# Mutating a minibinder against a chagasin-domain protein

The target is the proteinase inhibitor I42 chagasin domain-containing protein from a Gemmatimonadota bacterium.

Target sequence: MTTRSLLILAAGLGLNVACGDSANTIGPGNQLQVTNAADDFQWQVSNLDGVDQTLRYTWSNTGDSASVNQATALSGGTATITIRDASGAQVYTRSLTDNGTYASATGTTGAWQITVRLSNAKGTINFRVQKAP

Starting binder sequence: DEELKKKFIKALKKFYIKKFDELEKQFKKLLPDKKLLKKLREQKDQFLDFLEKAMGKVDDPKQLAEQPEMLKNVFQMEKKRLQQEFRKALQ

Predicted complex (target, then binder):
Amino acid sequence: MTTRSLLILAAGLGLNVACGDSANTIGPGNQLQVTNAADDFQWQVSNLDGVDQTLRYTWSNTGDSASVNQATALSGGTATITIRDASGAQVYTRSLTDNGTYASATGTTGAWQITVRLSNAKGTINFRVQKAP
Amino acid sequence: DEELKKKFIKALKKFYIKKFDELEKQFKKLLPDKKLLKKLREQKDQFLDFLEKAMGKVDDPKQLAEQPEMLKNVFQMEKKRLQQEFRKALQ
């Protein structure tokens, strides 16, 4: 049943909402949008104003590699994406400010891990991770 | 070439101005709510500013040519969010 991918989406969203205390983390004004479907993961935030946060997601990839499209406009800070395959091996890492489309290394099909690390991040970030053609 | 890049960005901005204007017409037709329309116009301005800044950081022509697909994805996510807010206001 493919509905397990939807449960992962709900858990990811719940995690982001739970981090709304005095730490400078993503909140409602940043309009976080996550679409976590098998073979197609999309992530978007805006109006970041000095955000320090690490976000982690589980993403189902039925292929052995991924295509990553990044479109980011930061006025300050850093934003990095790291992707690990189903075996835990790193298959992609890049500054999210490197706008473009890139391929991951070949990895193990299954539950992949997407990590977004924000350090004093100011601006708008968008990326999409897809099963490679 | 910076001139070709400028023309490309200008064309993309013009295209998305048209897309946001079409969305505004749809909202006005169903519910002429001043606060929602102001929010739509603010999101339009923010999207166009983002487009210019994000595209301006891409120097590789191959990577520049691949950015319209990501912009389409960003616009669709913004459109979906705005449509959800509009439906909430109609209740």

Every structure and binding outcome here comes from computation, not from experiment.

## Round 1: Q43S and M77L

The binder's Gln43, on helix 2, grazes the target's Gln31, while Met77, on helix 3, rests against the target's Gln33, Gln42 and Gln44. When Q43S and M77L are applied, predicted binding weakens, so the starting design remains the parent sequence. The mutant has no reliable pose to read contacts from. Branched leucine may fit these glutamines less well than flexible methionine, though Q43S could also contribute.

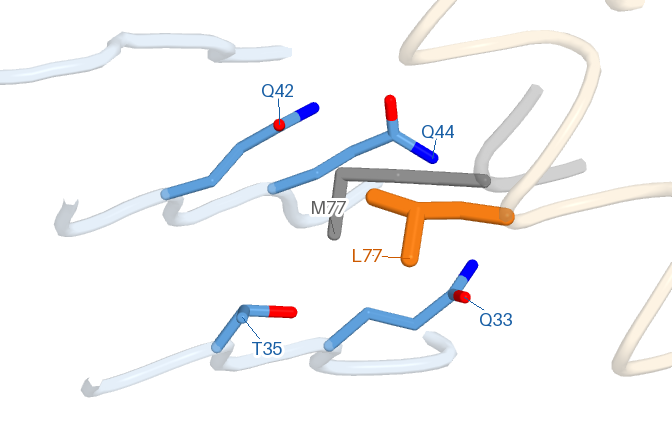
M77L near the target's Gln33, Gln42 and Gln44, with the old side chain gray, the new one orange and target residues blue. Each close-up shows one of several predicted models, with close polar atoms joined by dashes; the text goes by what most predictions agree on, which may be fewer bonds.

## Round 2: Q46E, A54G and V58M

The binder's Gln46 brushes the target's Asn47. Ala54, on helix 2, hydrogen bonds through its backbone to the target's Asn99, which the binder's loop residue Val58 also touches. Swapped into the parent sequence, these mutations sharply impair predicted binding. No dependable pose emerges. Glycine tends to destabilize helices and might loosen that backbone bond, but the blame cannot be divided.

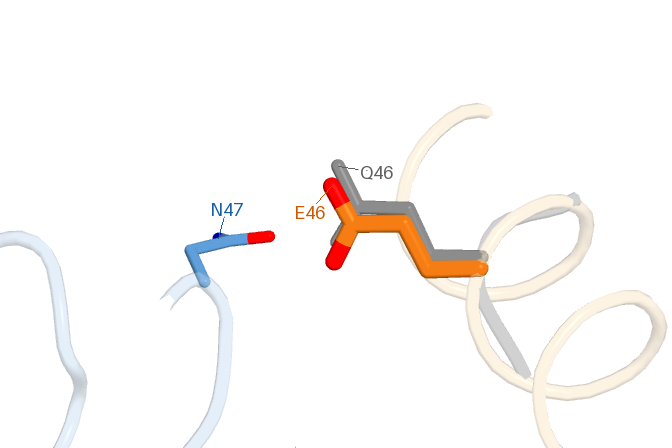
Q46E beside the target's Asn47, overlaid on the parent's pose.

## Round 3: V58A, N73Q and M77K

The binder's Asn73, on helix 3, hydrogen bonds to the target's Arg128, while Val58 and Met77 meet the target's Asn99 and glutamine cluster, respectively. Once all three are mutated, the binder is expected to grip far more loosely. Its placement is uncertain, but lysine may bring unwelcome positive charge near the target's Arg128.

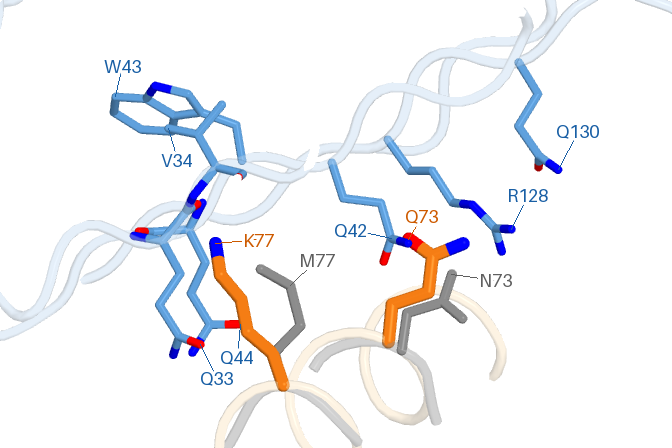
M77K and N73Q overlaid on the parent's pose, near the target's Gln33, Gln42, Gln44 and Arg128.

## Round 4: Q46Y and A54T

The binder's Gln46 and Ala54 touch the target's loop residues Asn47 and Asn99, respectively. Predicted binding, given Q46Y and A54T, drops steeply. The model cannot settle on a complex. Threonine branches close to the backbone and suits helices less than alanine, which could matter, as could tyrosine's bulk.

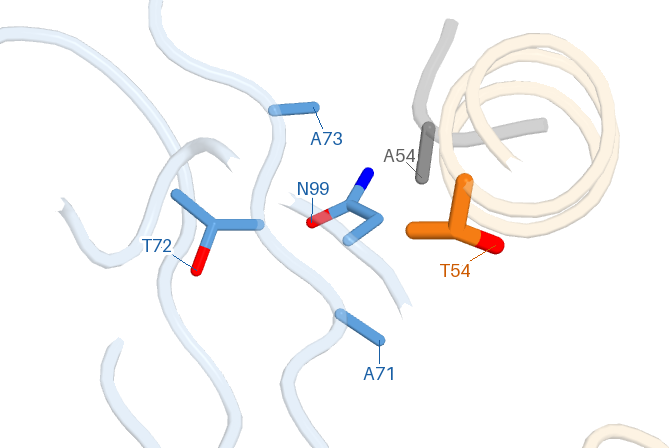
A54T near the target's Ala71, Thr72, Ala73 and Asn99.

## Round 5: L4E and Q63G

The binder's Leu4, on helix 1, has no steady target contact. Gln63, on helix 3, lies against the target's Gly100 and Tyr102 and hydrogen bonds to the backbone of Thr101. When L4E and Q63G are applied, contact with the target should weaken, according to the prediction. There is no trustworthy pose, but glycine has no side chain to make that bond, and L4E might disturb the binder's own packing.

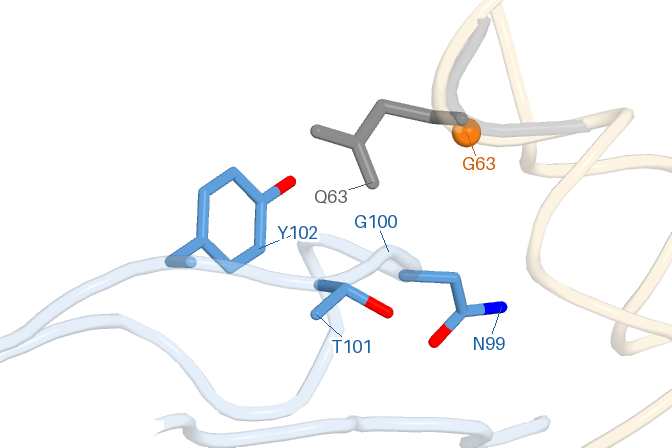
Q63G overlaid on the parent's pose, beside the target's Gly100, Thr101 and Tyr102.

## Round 6: Q43N, V58L and M77V

The binder's Gln43 skims the target's Gln31, Val58 leans on its Asn99, and Met77 covers its glutamine cluster. Swapped into the parent sequence, the trio badly impairs computed binding. The docking is unresolved. Valine offers neither methionine's reach nor a polar group for the glutamines, which is one possible cause.

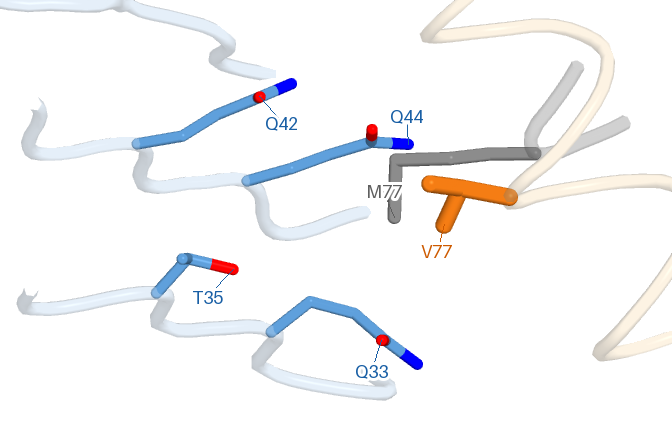
M77V facing the target's Gln33, Gln42 and Gln44.

## Round 7: F50W, A54T and M77T

The binder's Phe50, on helix 2, lies across the target's Ala71, Thr72, Ala73 and Thr124. Ala54 and Met77 contact the target's Asn99 and glutamines, respectively. Once these mutations are made, the modelled grip is much looser. No convincing pose results. Tryptophan may be too large for this patch, but two helical threonines arrive with it.

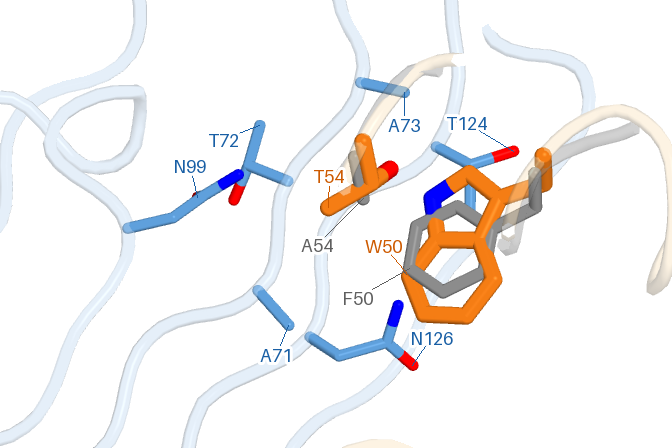
F50W and A54T overlaid on the parent's pose, near the target's Ala71, Ala73, Asn99 and Thr124.

## Round 8: Q43N, A54Q and M77A

These mutations replace the binder residues that meet the target's Gln31, Asn99 and glutamine cluster, in that order. Predicted binding falls a long way, and the contacts cannot be read. Alanine at 77 probably leaves a gap, while glutamine at 54 may crowd a close approach.

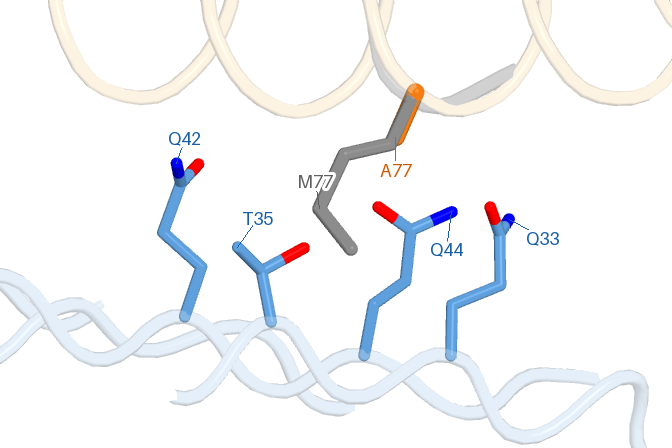
M77A overlaid on the parent's pose, opposite the target's Gln33, Gln42 and Gln44.

## Round 9: Q43L and R81H

The binder's Gln43 lightly touches the target's Gln31. Arg81, on helix 3, hydrogen bonds to that same glutamine and also contacts the target's Gln33. When Q43L and R81H are applied, binding is predicted to weaken. The pose is again uncertain. Histidine is shorter and leucine's side chain cannot hydrogen bond, so either might serve Gln31 poorly.

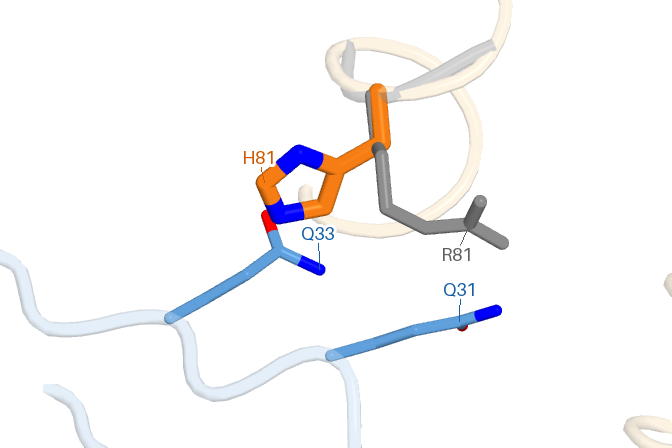
R81H overlaid on the parent's pose, near the target's Gln31 and Gln33.

## Round 10: E66D, N73W and E78K

On helix 3, the binder's Glu66, Asn73 and Glu78 hydrogen bond to the target's Thr101, Arg128 and Gln44, respectively. Swapped into the parent sequence, these mutations boost predicted binding, and all are carried forward.

Asp66 keeps its hydrogen bond and now also nestles against Thr101. Trp73 spreads over the target's Gln42, Asn126, Phe127 and Arg128. Lys78 only grazes the target's Gln44 and Ser46, and the binder's Arg81 leaves Gln33. A broad ring lying on exposed strands plausibly outweighs the lost hydrogen bonds, although no mutation is tested alone.

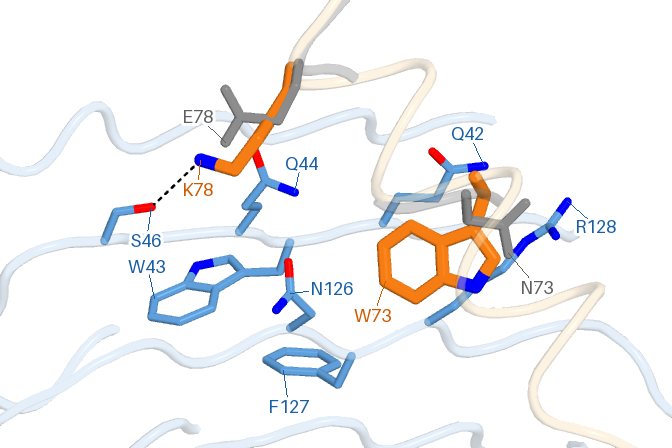
N73W and E78K with the target's Gln42, Gln44, Asn126, Phe127 and Arg128.

## Round 11: E22Q, A54V and W73Y

The binder's Glu22, on helix 1, has no steady contact, Ala54 bonds to the target's Asn99, and Trp73 covers its newly gained patch. Once these mutations are made, the binder is expected to hold on more loosely.

Gln22 stays off the interface. Val54 touches the target's Ala71 but loses the Asn99 bond, and Tyr73 sits on the target's Gln42 and Gln44, abandoning Asn126, Phe127 and Arg128. Either loss could outweigh the hydrogen bond that the binder's Arg81 gains to Gln31.

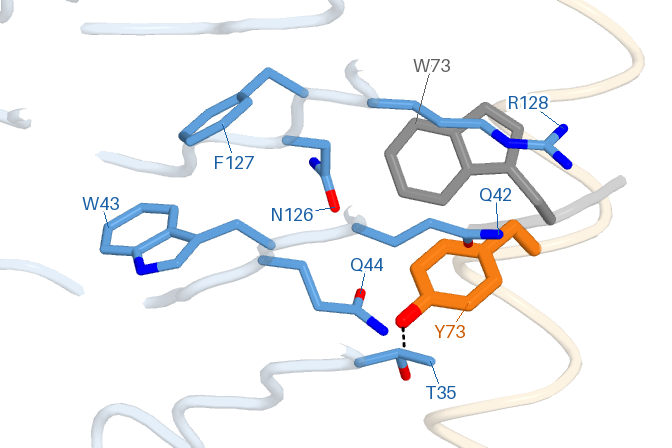
W73Y near the target's Gln42, Gln44, Asn126 and Arg128.

## Round 12: Q67M

The binder's Gln67, on helix 3, just brushes the target's Gly100. Predicted binding, given Q67M, rises, and methionine joins the parent sequence.

Met67 itself only skims the target's Asn99, but the binder's Met70, a helical turn away, gains contact with the target's Gln70 and Gly100. The benefit may be indirect, with one nonpolar side chain helping to seat its neighbor.

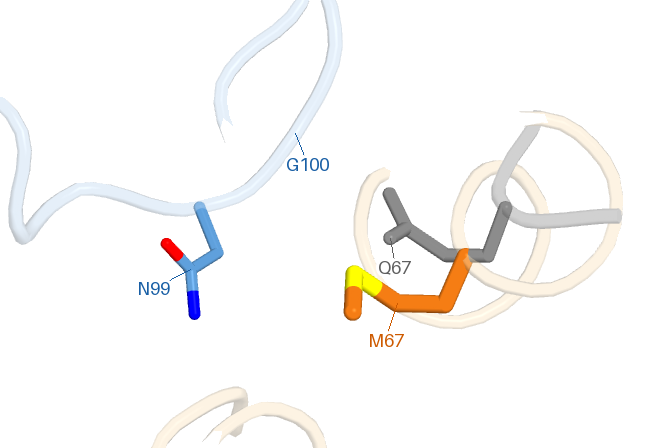
Q67M beside the target's Asn99 and Gly100.

## Round 13: A89M

The binder's Ala89, near the end of helix 3, makes no lasting target contact. When A89M is applied, predicted binding stays about the same, and alanine is retained. Methionine finds no steady partner either, which probably explains the indifference.

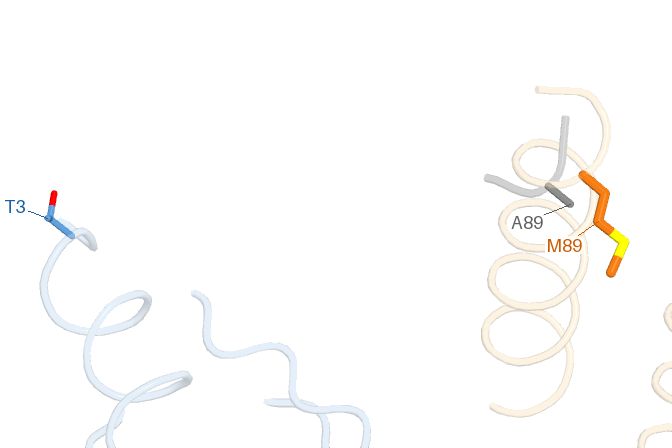
A89M with the target's Thr3.

## Round 14: A54R and M67Q

The binder's Ala54 and Met67 both meet the target's Asn99, by a backbone hydrogen bond and a glancing contact. Swapped into the parent sequence, A54R and M67Q impair computed binding.

The pose shifts. Arg54 presses on Asn99 without the hydrogen bond, Gln67 has no steady contact, and the binder's Gln63 loses its hold on the target's Gly100, Thr101 and Tyr102. New contacts, from the binder's Gln46 to the target's Ser46 and from Trp73 to the target's Asn69, apparently do not compensate. Arginine's bulk may displace the binder, but M67Q also undoes round 12.

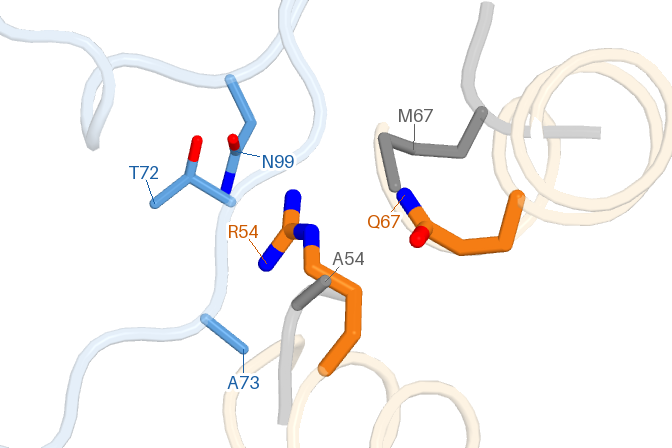
A54R and M67Q near the target's Thr72, Ala73 and Asn99.

## Round 15: Q63L and A89P

The binder's Gln63 hydrogen bonds to the target's Thr101 backbone, while Ala89 is off the interface. Once Q63L and A89P are made, the predicted grip loosens.

Leu63 only grazes the target's Asn99, Gly100 and Tyr102. Pro89 has no steady contact, and the binder's Arg81 gains a bond to the target's Leu32 backbone. As in round 5, losing the amide at 63 is a likely cause, though proline may also fray the helix.

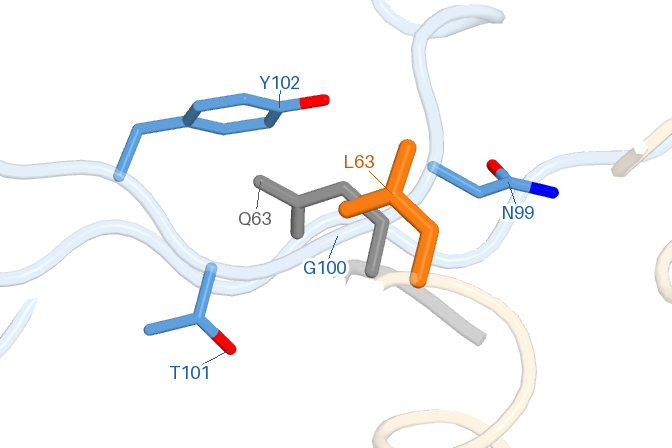
Q63L beside the target's Asn99, Gly100, Thr101 and Tyr102.

## Round 16: V74I and K80Q

On helix 3, the binder's Val74 rests on the target's Asn126, and Lys80 has no steady contact. Modelled binding, given V74I and K80Q, rises, and both are kept.

Ile74 stays on Asn126 and adds a backbone hydrogen bond to the target's Gln44. Gln80 brushes the target's Gln33, and the binder's Arg81 bonds to the target's Leu32 backbone. The helix may be seated more snugly, through either mutation.

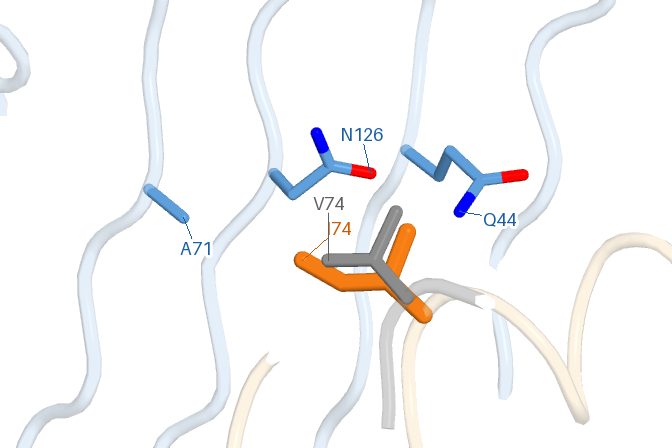
V74I near the target's Gln44, Ala71 and Asn126.

## Round 17: L30K and M77N

The binder's Leu30, on helix 1, is off the interface. Met77 lies on the target's Gln33, Gln42 and Gln44, now with a backbone bond to Gln33. When L30K and M77N are applied, binding is predicted to strengthen, and both are carried forward.

Lys30 makes no steady contact, while Asn77 hydrogen bonds to Gln42 and Gln44. The binder's Trp73 also bonds to Gln42 and touches Gln44. Arg81 returns to Gln33 but lets go of the target's Leu32, and the binder's Gln43 loses a bond to the target's Gln31.

An amide both donates and accepts hydrogen bonds, so asparagine may match these glutamines in a way that leucine, lysine, valine, threonine and alanine cannot. However, those were tried before Trp73 arrived, and L30K could contribute.

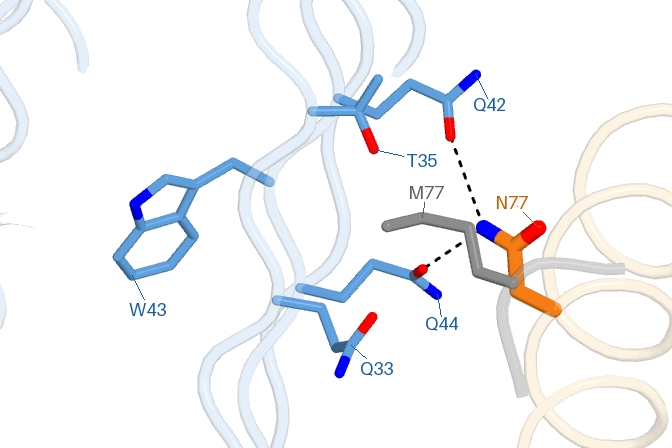
M77N among the target's Gln33, Gln42 and Gln44.

## What the target wants from a binder

The best design overall combines L30K, E66D, Q67M, N73W, V74I, M77N, E78K and K80Q. It is predicted to bind far better than the starting design, with a confidently modelled interface.

Final sequence: DEELKKKFIKALKKFYIKKFDELEKQFKKKLPDKKLLKKLREQKDQFLDFLEKAMGKVDDPKQLADMPEMLKWIFQNKKQRLQQEFRKALQ

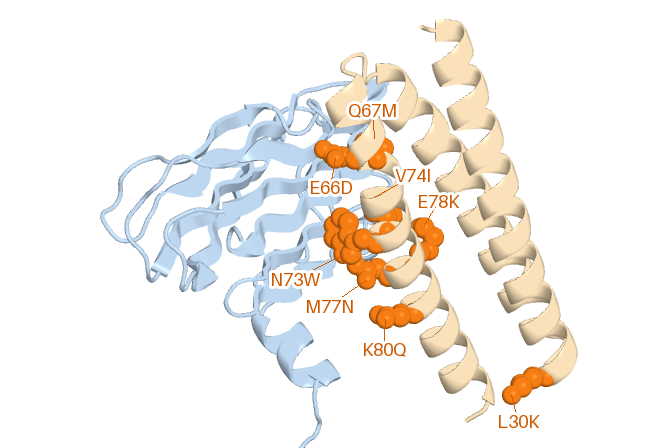
The final complex, with the target pale blue, the binder pale orange and mutated side chains as orange spheres.

The predictions favor a binder whose helix 3 does most of the work on the target's strands. Gln63 and Asp66 supply polar groups for the target's Thr101. Nonpolar Met70 covers the target's Asn69, Gln70 and Gly100, apparently helped by Met67, the only gain traced to a single mutation. Trp73 provides a large ring spanning the target's Gln42, Gln44 and Asn126 through Arg128, with nonpolar Ile74 beside it on Asn126. Asn77 offers a short amide to Gln42 and Gln44, and long Arg81 reaches Gln33.

On helix 2, the predictions favor keeping aromatic Phe50 over the target's Ala71 through Ala73 and Thr124, and small Ala54 beside Asn99. They argue against glycine or larger residues at 54, removing the amide at 63, shrinking the ring at 73, and small, branched or positively charged residues at 77. Each of those was tried alongside other mutations, so the warnings are inferences.